# Reading a helical groove: a two-helix minibinder on a TOG domain

This target offers a binder a surface that is greasy and charged at once. Aromatic and aliphatic side chains sit beside small alanines and a proline, and among them are a glutamate, an arginine and a histidine. A binder has to cover the oily parts snugly while giving the charged groups something to pair with, and a side chain that suits one spot may be quite wrong a turn of helix away.

The target is a TOG domain-containing protein from Ascaridoidea, and the chain used here may be only one domain of it. TOG domains are best known for binding tubulin. The structures and outcomes below are all computed; nothing here has been measured, so whether any of these designs binds is unknown.

Target sequence: SCTRQCWKQHEKIVHEFQYISVIFERFKEKKPTLRDPLIECIDAVAATVNLDTLLDDFTASMDKPNPNIKLQACNFVYRVMKNYSQNCAPKKVIKGVAPLLIKFTSDSDAEVRDAACSALGSMMRLTGEKVMNTFIGNLQEDKVKMKKV

Starting design, a minibinder of 84 residues: MREFIELALSAPLEVLLESVREMRARGASPAELREGFRRARRALKALYEILREQLESPRERRKLRRVYRRLMREADREEREMLA

This is the structural model for those sequences.
């Protein structure tokens, strides 16, 4: 297990090697034999660091026009948020990614729209409806497609 | 950059292997455990290839390859020991 000093070294490594942006750029590939190892890879990398420290790199990667990148970013948020309880919610990350996920609920790609709704639902489970409604304006909860864990 | 090359691969691999250890603890079959190790090695390979493309120095690329090969052997050894 990492000590506090080792934790800081991991965060620097993840940032200096640009893991987030480089891995997400590879999601342009649709072939499952290339894509599936990358999904495992990004999940493992994310688990080595405090997710709050990667927020800027992650939001920059999400804000790319390629629908496969957007889809995988939404799915990543969904997977990560399922592993938290309300007591441990990563509020900084949730606040940072919510505007992009709201934007993606109107994306031209149907899979991206569905994945964005699922990701928002996973975050709403952690923050509650009141806090999430602040992030999404006046939208009704039933207008956002949400999937429960 | 060079002093971090070891951790760049070893820390993610440890996460991947811990997932397989948890599968065993929950009673996963030998076939399921072998598939868990296969997925872990494929993920490490993907990470290795990505990081290799980020390194400009031939010296750093050689170190990354040596670390990668060693970690793959360590994963293989853990699989053999777990399934023995």

In the starting model, two binder helices lie against the target. Helix 1 sends Phe4 and Leu7 toward target Ile13, Ala11 toward His10, and Pro12, Val15 and Leu16 toward a patch formed by Ala44, Val45 and Ala47. Helix 2 sets Leu47 on Tyr19 and Cys41, Ile50 on Val22 and Arg26, and Leu51 on Phe17 and Tyr19. At the edges, binder Arg39 forms a salt bridge with Glu40, and binder Glu53 forms one with Arg26. This design is the first baseline.

## Near target Tyr19 and Cys41

Trial 1 is Leu9Arg, in helix 1. Honestly, the Leu9Arg mutant looks like a large step backward in the predictions. In the baseline, Leu9 only grazes target Tyr19, so little direct contact is at stake. With arginine there, the model no longer places the binder reliably, and no new contacts can be read. Perhaps a charged side chain disturbs a spot that prefers a greasy one, but the contacts do not settle it. The baseline stays as it was.

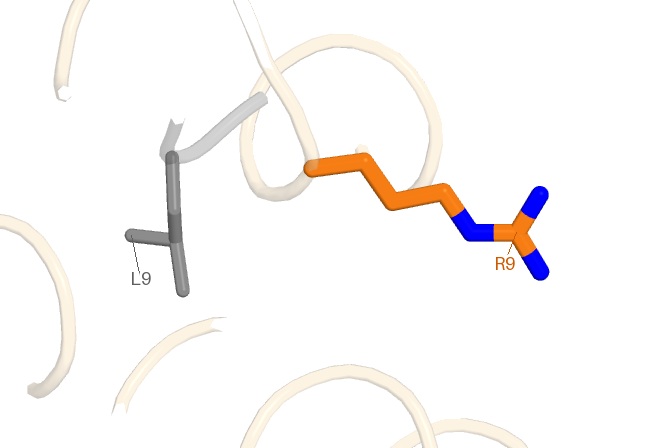
Close-up of Leu9Arg laid onto the earlier design's pose, with the old side chain in gray and the new one in orange; the target's residues would be blue, but none is close enough to be drawn. Throughout, dashed lines are the polar contacts of just the one model drawn; the discussion ignores those that don't recur across predictions.

Trial 2 is Leu47Phe, in the middle of helix 2. With the starting design as the baseline, Leu47Phe is predicted to lower affinity for the target by a wide margin. Leu47 rests on target Tyr19 and Cys41. The phenylalanine is just as greasy, yet its variant has no trustworthy placement on the target. The likeliest reason is size: a bulky ring may not fit where leucine does. Leu47 is kept.

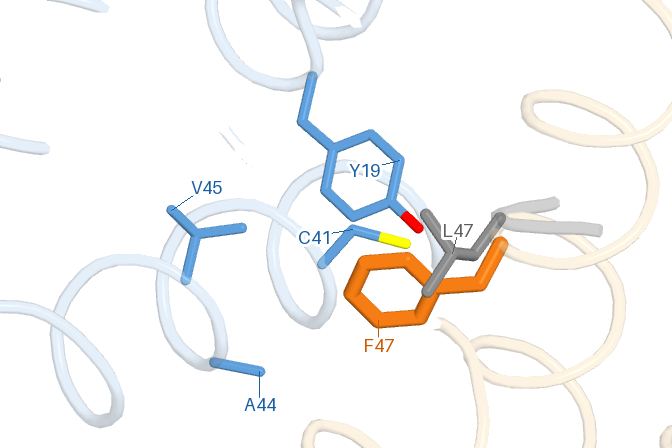
Close-up of Leu47Phe with target residues Tyr19, Cys41, Ala44 and Val45.

## Helix 1 between target Glu40 and His10

Trial 3 is Ser19Lys, toward the far end of helix 1. If we introduce Ser19Lys, what we will see, according to the model, is tighter binding. Ser19 has no lasting contact with the target, whereas Lys19 forms a salt bridge with target Glu40. Opposite charges now meet where the serine did nothing, which probably accounts for the gain. Elsewhere, Ala11 picks up target Thr48 and Ala8 loses Phe17. Ser19Lys is carried forward.

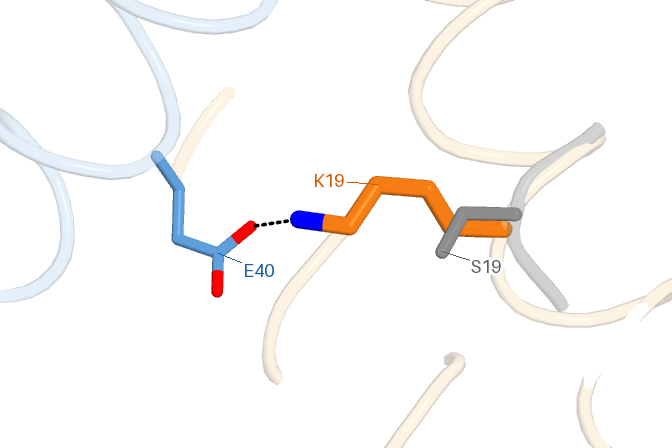
Close-up of Ser19Lys with target residue Glu40.

Trial 4 is Ala11Arg, in the middle of helix 1. In the Ala11Arg variant, the bond with the target is predicted to be stronger than in the running best. Both the alanine and the arginine touch target His10 and Thr48, so the list of neighbors at this position does not change. The arginine is much longer, and may simply cover more of the same surface. The gain comes even though Phe4 loses its contact with target Lys12 and Leu7 its contact with Gln9. Ala11Arg joins Ser19Lys in the baseline.

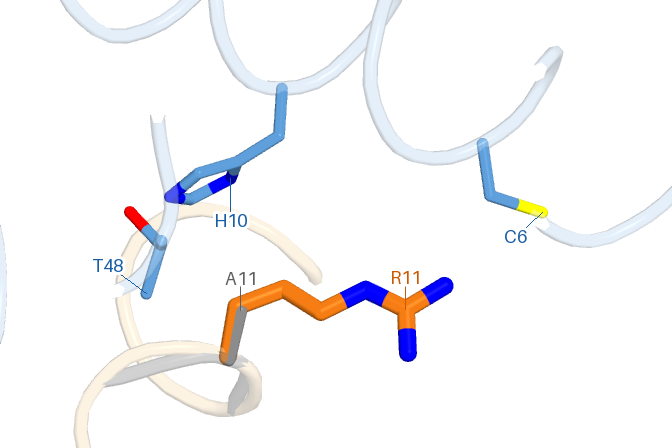
Close-up of Ala11Arg with target residues Cys6, His10 and Thr48.

Trial 5 is Leu16Lys, one turn before Lys19 on helix 1. In the Leu16Lys variant, recognition of the target is predicted to be far poorer than in the running best. Leu16 sits on target Ala44. Lys16 keeps that contact and adds a salt bridge with target Glu40, but Lys19 loses its own bridge to the same glutamate. Val15 also lets go of Ala44, while Pro12, Arg39 and Ala46 gain small contacts. It may be that one glutamate cannot repay a second lysine, so a greasy side chain is given up for little. Leu16 stays.

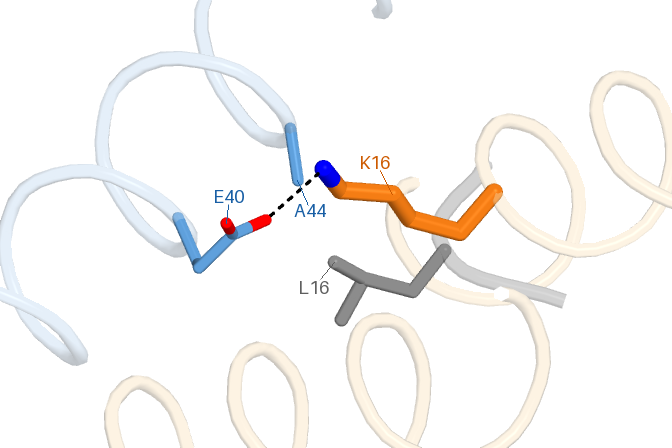
Close-up of Leu16Lys with target residues Glu40 and Ala44.

Trial 6 is Arg11His, which revisits the arginine now in the baseline. Honestly, the Arg11His mutant looks like a step backward by the model's reckoning. Arg11 lies against target His10 and Thr48; the histidine keeps only a marginal touch on Thr48. Ala8 regains target Phe17, without making up the difference. Histidine is shorter than arginine, and the lost reach is a plausible cause. Arg11 is retained.

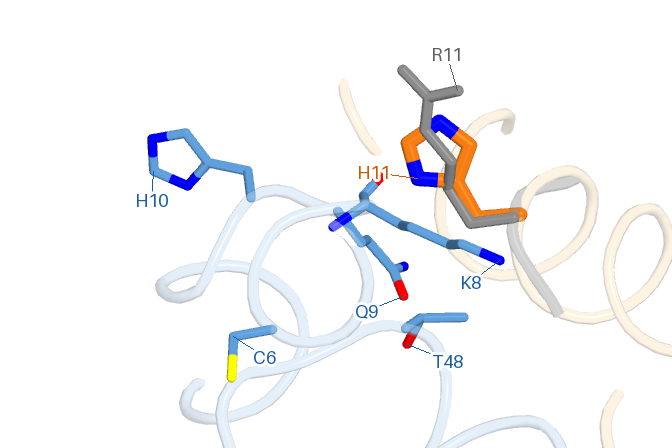
Close-up of Arg11His with target residues Cys6, Lys8, Gln9, His10 and Thr48.

## Around target Phe17 and Val22

Trial 7 is Leu51Arg, in helix 2. With the Lys19 and Arg11 design as the baseline, Leu51Arg is predicted to keep affinity for the target about where it was. Leu51 covers target Phe17 and Tyr19, and Arg51 holds on to Phe17 only. Ala8 gains Phe17, and the side chain of Gln54 makes a hydrogen bond to the backbone of Phe17. Against that, Leu47 loses Cys41 and Ile50 loses Ile23. Gains and losses may roughly cancel. The baseline keeps its leucine.

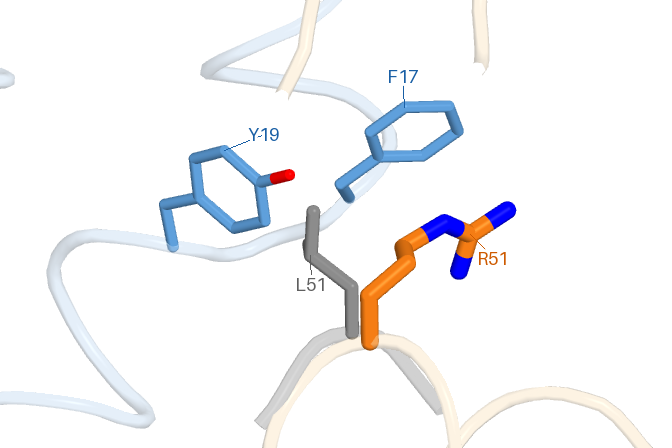
Close-up of Leu51Arg with target residues Phe17 and Tyr19.

Trial 8 is Ile50Phe, one residue earlier on helix 2. If we introduce Ile50Phe, what we will see is much looser binding, or so the model predicts. Ile50 sits on target Val22 and Ile23. Phe50 touches both and reaches Arg26 and Leu38 as well, so a count of neighbors would suggest the opposite result. The contacts do not explain the drop; the ring may be too bulky to be held comfortably. Ile50 remains.

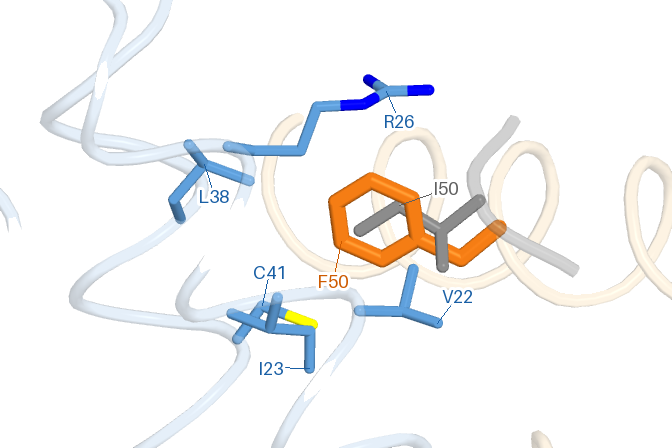
Close-up of Ile50Phe with target residues Val22, Ile23, Arg26, Leu38 and Cys41.

Trial 9 is Ile50Val, at the same position. In the Ile50Val variant, the bond with the target is predicted to be about as strong as in the running best. Val50 keeps target Val22 and Ile23 and adds Arg26, while Ala46 gains Pro37. Valine is only slightly smaller than isoleucine and just as greasy, which probably explains why so little changes. The isoleucine is kept.

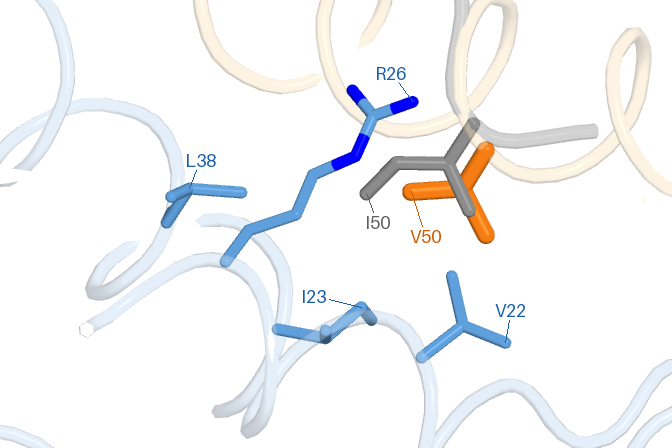
Close-up of Ile50Val with target residues Val22, Ile23, Arg26 and Leu38.

Trial 10 is Ala8Gly, in helix 1. In the Ala8Gly variant, recognition of the target is predicted to be about equal to that of the running best. The backbone of Ala8 makes a hydrogen bond to target Tyr19. With glycine that bond is gone, and only faint touches on His10 and Tyr19 remain. Only a methyl group is removed, so perhaps little was resting on this residue. The baseline does not change.

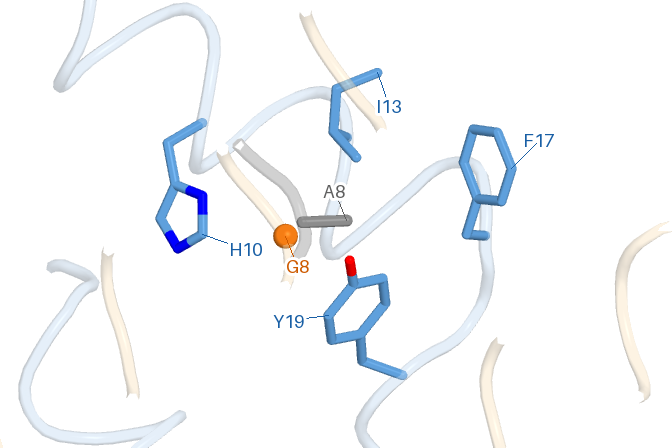
Close-up of Ala8Gly with target residues His10, Ile13, Phe17 and Tyr19.

## From target Glu40 across to Phe17

Trial 11 is Ala43Gly, in helix 2. Honestly, the Ala43Gly mutant looks like a step backward, at least as modelled. Ala43 sits against target Glu40. Gly43 leaves only slight touches on Pro37, Glu40 and Cys41, although Arg39 gains packing on Glu40 and Ala46 gains Pro37. The missing methyl group is a reasonable suspect, since those gains nearby do not offset its loss. Ala43 stays.

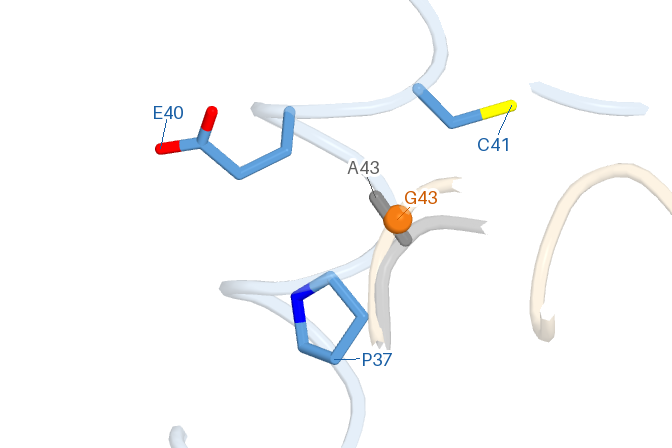
Close-up of Ala43Gly with target residues Pro37, Glu40 and Cys41.

Trial 12 is Leu51Phe, a second replacement at position 51. With the same design as the baseline, Leu51Phe is predicted to lower affinity for the target. Phe51 keeps the leucine's contacts with target Phe17 and Tyr19 and adds Ile13. More neighbors, then, come with a poorer forecast, and the contacts alone do not say why. A large, stiff ring may be a poor fit here. The leucine is retained.

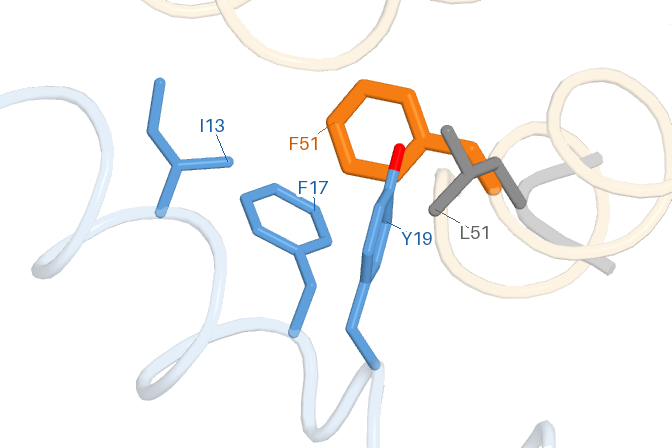
Close-up of Leu51Phe with target residues Ile13, Phe17 and Tyr19.

Trial 13 is Arg39Gln, at the start of the helix 2 contact surface. If we introduce Arg39Gln, what we will see is looser binding, the model predicts. Arg39 forms a salt bridge with target Glu40, and Gln39 finds no lasting partner at all. Glutamine is polar but uncharged, so the lost charge pairing is the likely reason. Lys19 evidently does not make Arg39 redundant, though both face the same glutamate. Arg39 stays.

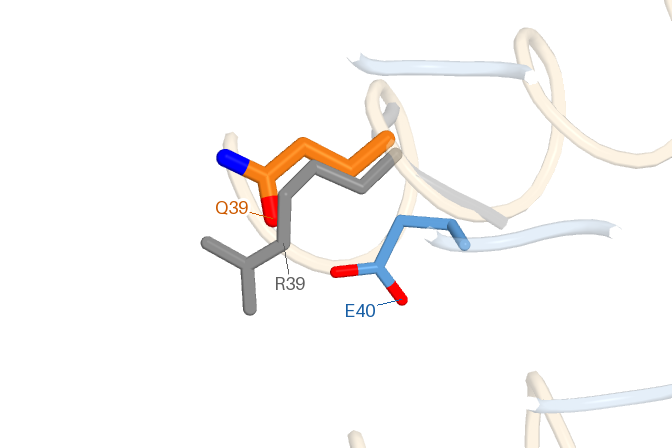
Close-up of Arg39Gln with target residue Glu40.

Trial 14 is Ala8Val, back on helix 1. In the Ala8Val variant, the bond with the target is predicted to be about as strong as in the running best. The valine gives up the backbone hydrogen bond to target Tyr19 and instead rests on Ile13 and Tyr19. Its extra greasy surface may compensate for the lost bond. The alanine is kept.

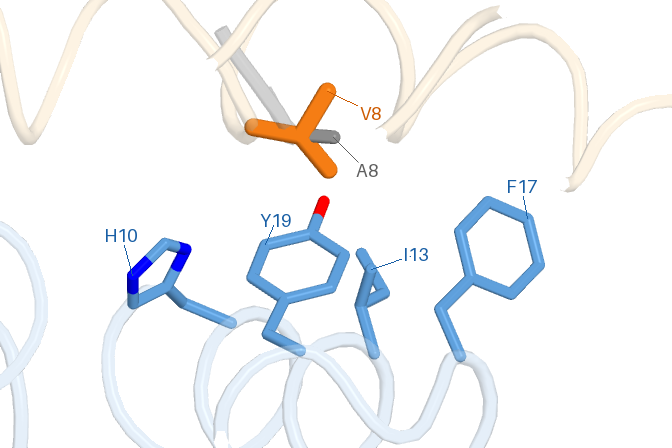
Close-up of Ala8Val with target residues His10, Ile13, Phe17 and Tyr19.

## Target Tyr19, Ile23 and the outer rim

Trial 15 is Leu51Ser, a third replacement at position 51. In the Leu51Ser variant, recognition of the target is predicted to be improved over the running best. Ser51 still touches target Phe17, and it trades the leucine's packing on Tyr19 for a hydrogen bond to that residue. Ala8 gains Phe17 but loses its backbone hydrogen bond to Tyr19, and Ile50 gains Tyr19. A small polar side chain seems to suit the tyrosine, and may leave its neighbors room to settle. Leu51Ser enters the baseline alongside Lys19 and Arg11.

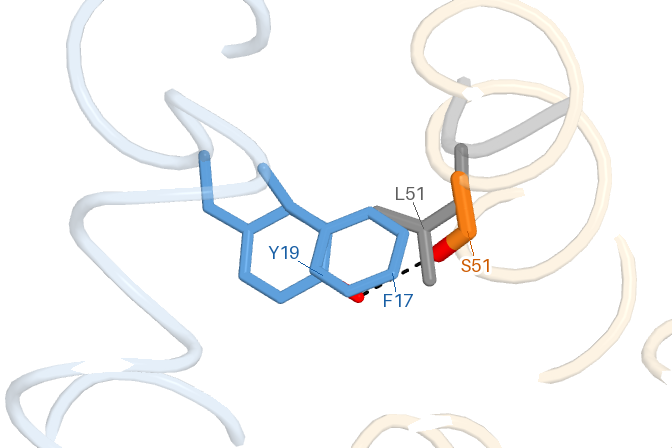
Close-up of Leu51Ser with target residues Phe17 and Tyr19.

Trial 16 is Ile50Asp, next door. Honestly, the Ile50Asp mutant looks like a large step backward in the computed ranking. Ile50 now covers target Tyr19, Val22, Ile23 and Arg26. With aspartate, the model cannot settle on a placement. A negative charge among mostly greasy neighbors is probably costly, and the nearby Arg26 does not appear to rescue it. Ile50 is kept.

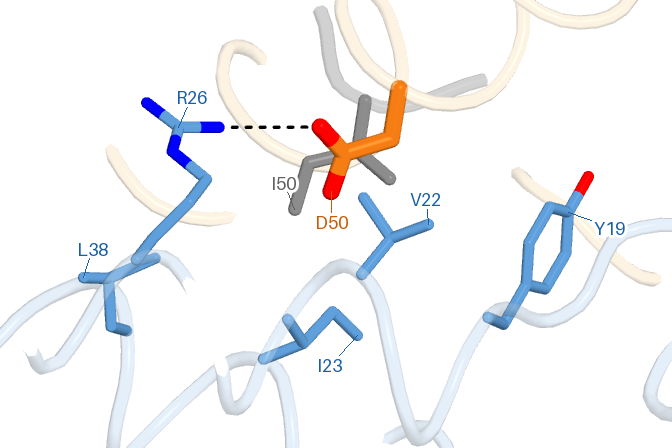
Close-up of Ile50Asp with target residues Tyr19, Val22, Ile23, Arg26 and Leu38.

Trial 17 is Met1Lys, in the loop that precedes helix 1. With the Ser51 design as the baseline, Met1Lys is predicted to keep affinity for the target about level. Met1 lies against target Glu16. Lys1 does too, and its side chain adds a hydrogen bond to the backbone of Glu16. Phe4 gains Glu16, and the backbone of Leu7 gains a hydrogen bond to His10. Why these additions bring no predicted benefit is not clear from the contacts. Met1 stays.

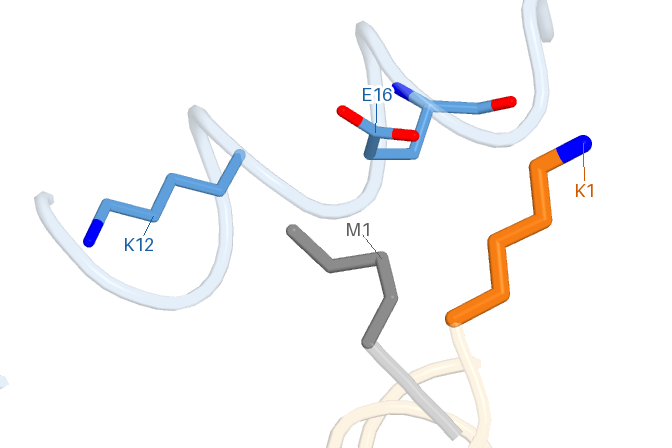
Close-up of Met1Lys with target residues Lys12 and Glu16.

Trial 18 is Arg42Tyr, on the rim of helix 2. If we introduce Arg42Tyr, what we will see is roughly steady binding, again as a prediction. Arg42 and Tyr42 both cover target Pro37, and with the tyrosine Arg11 gains a hydrogen bond to His10. Both side chains are large enough to lie over a proline, which may be all this position asks. The arginine is kept.

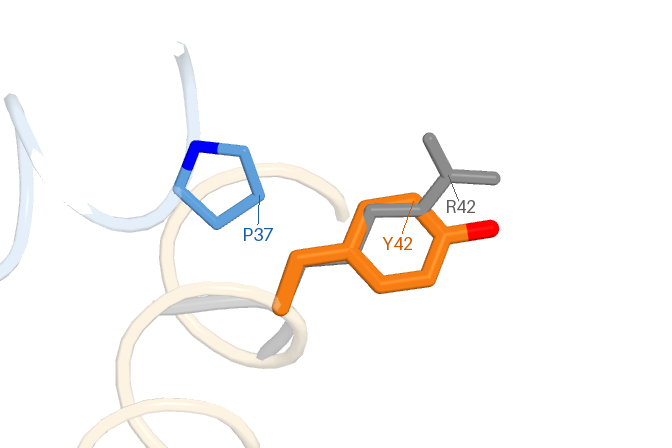
Close-up of Arg42Tyr with target residue Pro37.

## The assembled interface

The overall best is the design from trial 15, which differs from the start by Ser19Lys, Ala11Arg and Leu51Ser. It is predicted to bind far better than the starting design, and its modelled interface is a confident one. Each of the three was tried alone on the baseline of its moment, so each step can be credited to its own replacement, though only in that context.

Final design: MREFIELALSRPLEVLLEKVREMRARGASPAELREGFRRARRALKALYEISREQLESPRERRKLRRVYRRLMREADREEREMLA

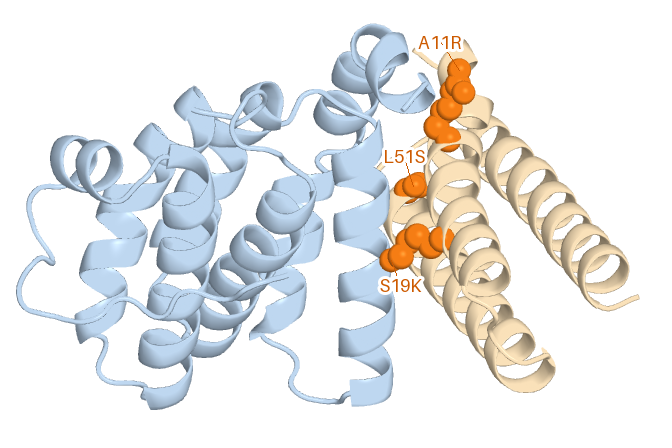
The whole final complex, with the target in pale blue, the binder in pale orange, and the side chains that differ from the start shown as orange spheres.

## What this target wants from a binder

The predictions favor a greasy core of modest size. Binder position 50, over target Tyr19, Val22, Ile23 and Arg26, wants a branched aliphatic side chain: isoleucine and valine fare alike, while phenylalanine and aspartate fall far behind. Position 47, over Tyr19, Cys41 and Val45, is best left as leucine, since phenylalanine costs a great deal. Position 16, on Ala44, also favors leucine over lysine, even though the lysine finds Glu40.

Around that core, target Glu40 calls for positive charge from the side. Lysine at 19 and arginine at 39 both supply it, and neutral residues at either position do worse. Position 43, close to the same glutamate, prefers alanine to glycine. Near His10, position 11 favors a long arginine over alanine or histidine.

Position 51, beside Phe17 and Tyr19, rewards a small polar residue. Serine leads there, leucine and arginine are about level, and phenylalanine trails. Positions 1, 8 and 42 tolerate the replacements tried, so they look like poor places to seek large gains. Position 9 hardly touches the target, yet arginine there is strongly disfavored, for reasons the contacts leave open.

What to avoid, then, is a bulky ring on the helix 2 core, or a charge in place of a core aliphatic. A longer list of contacts is not a reliable guide either: phenylalanine gains neighbors at both 50 and 51 and is still predicted to do worse. Val15 on the alanine patch and the salt bridge from binder Glu53 to target Arg26 persist in the final model, but neither was varied, so their importance remains untested even in prediction.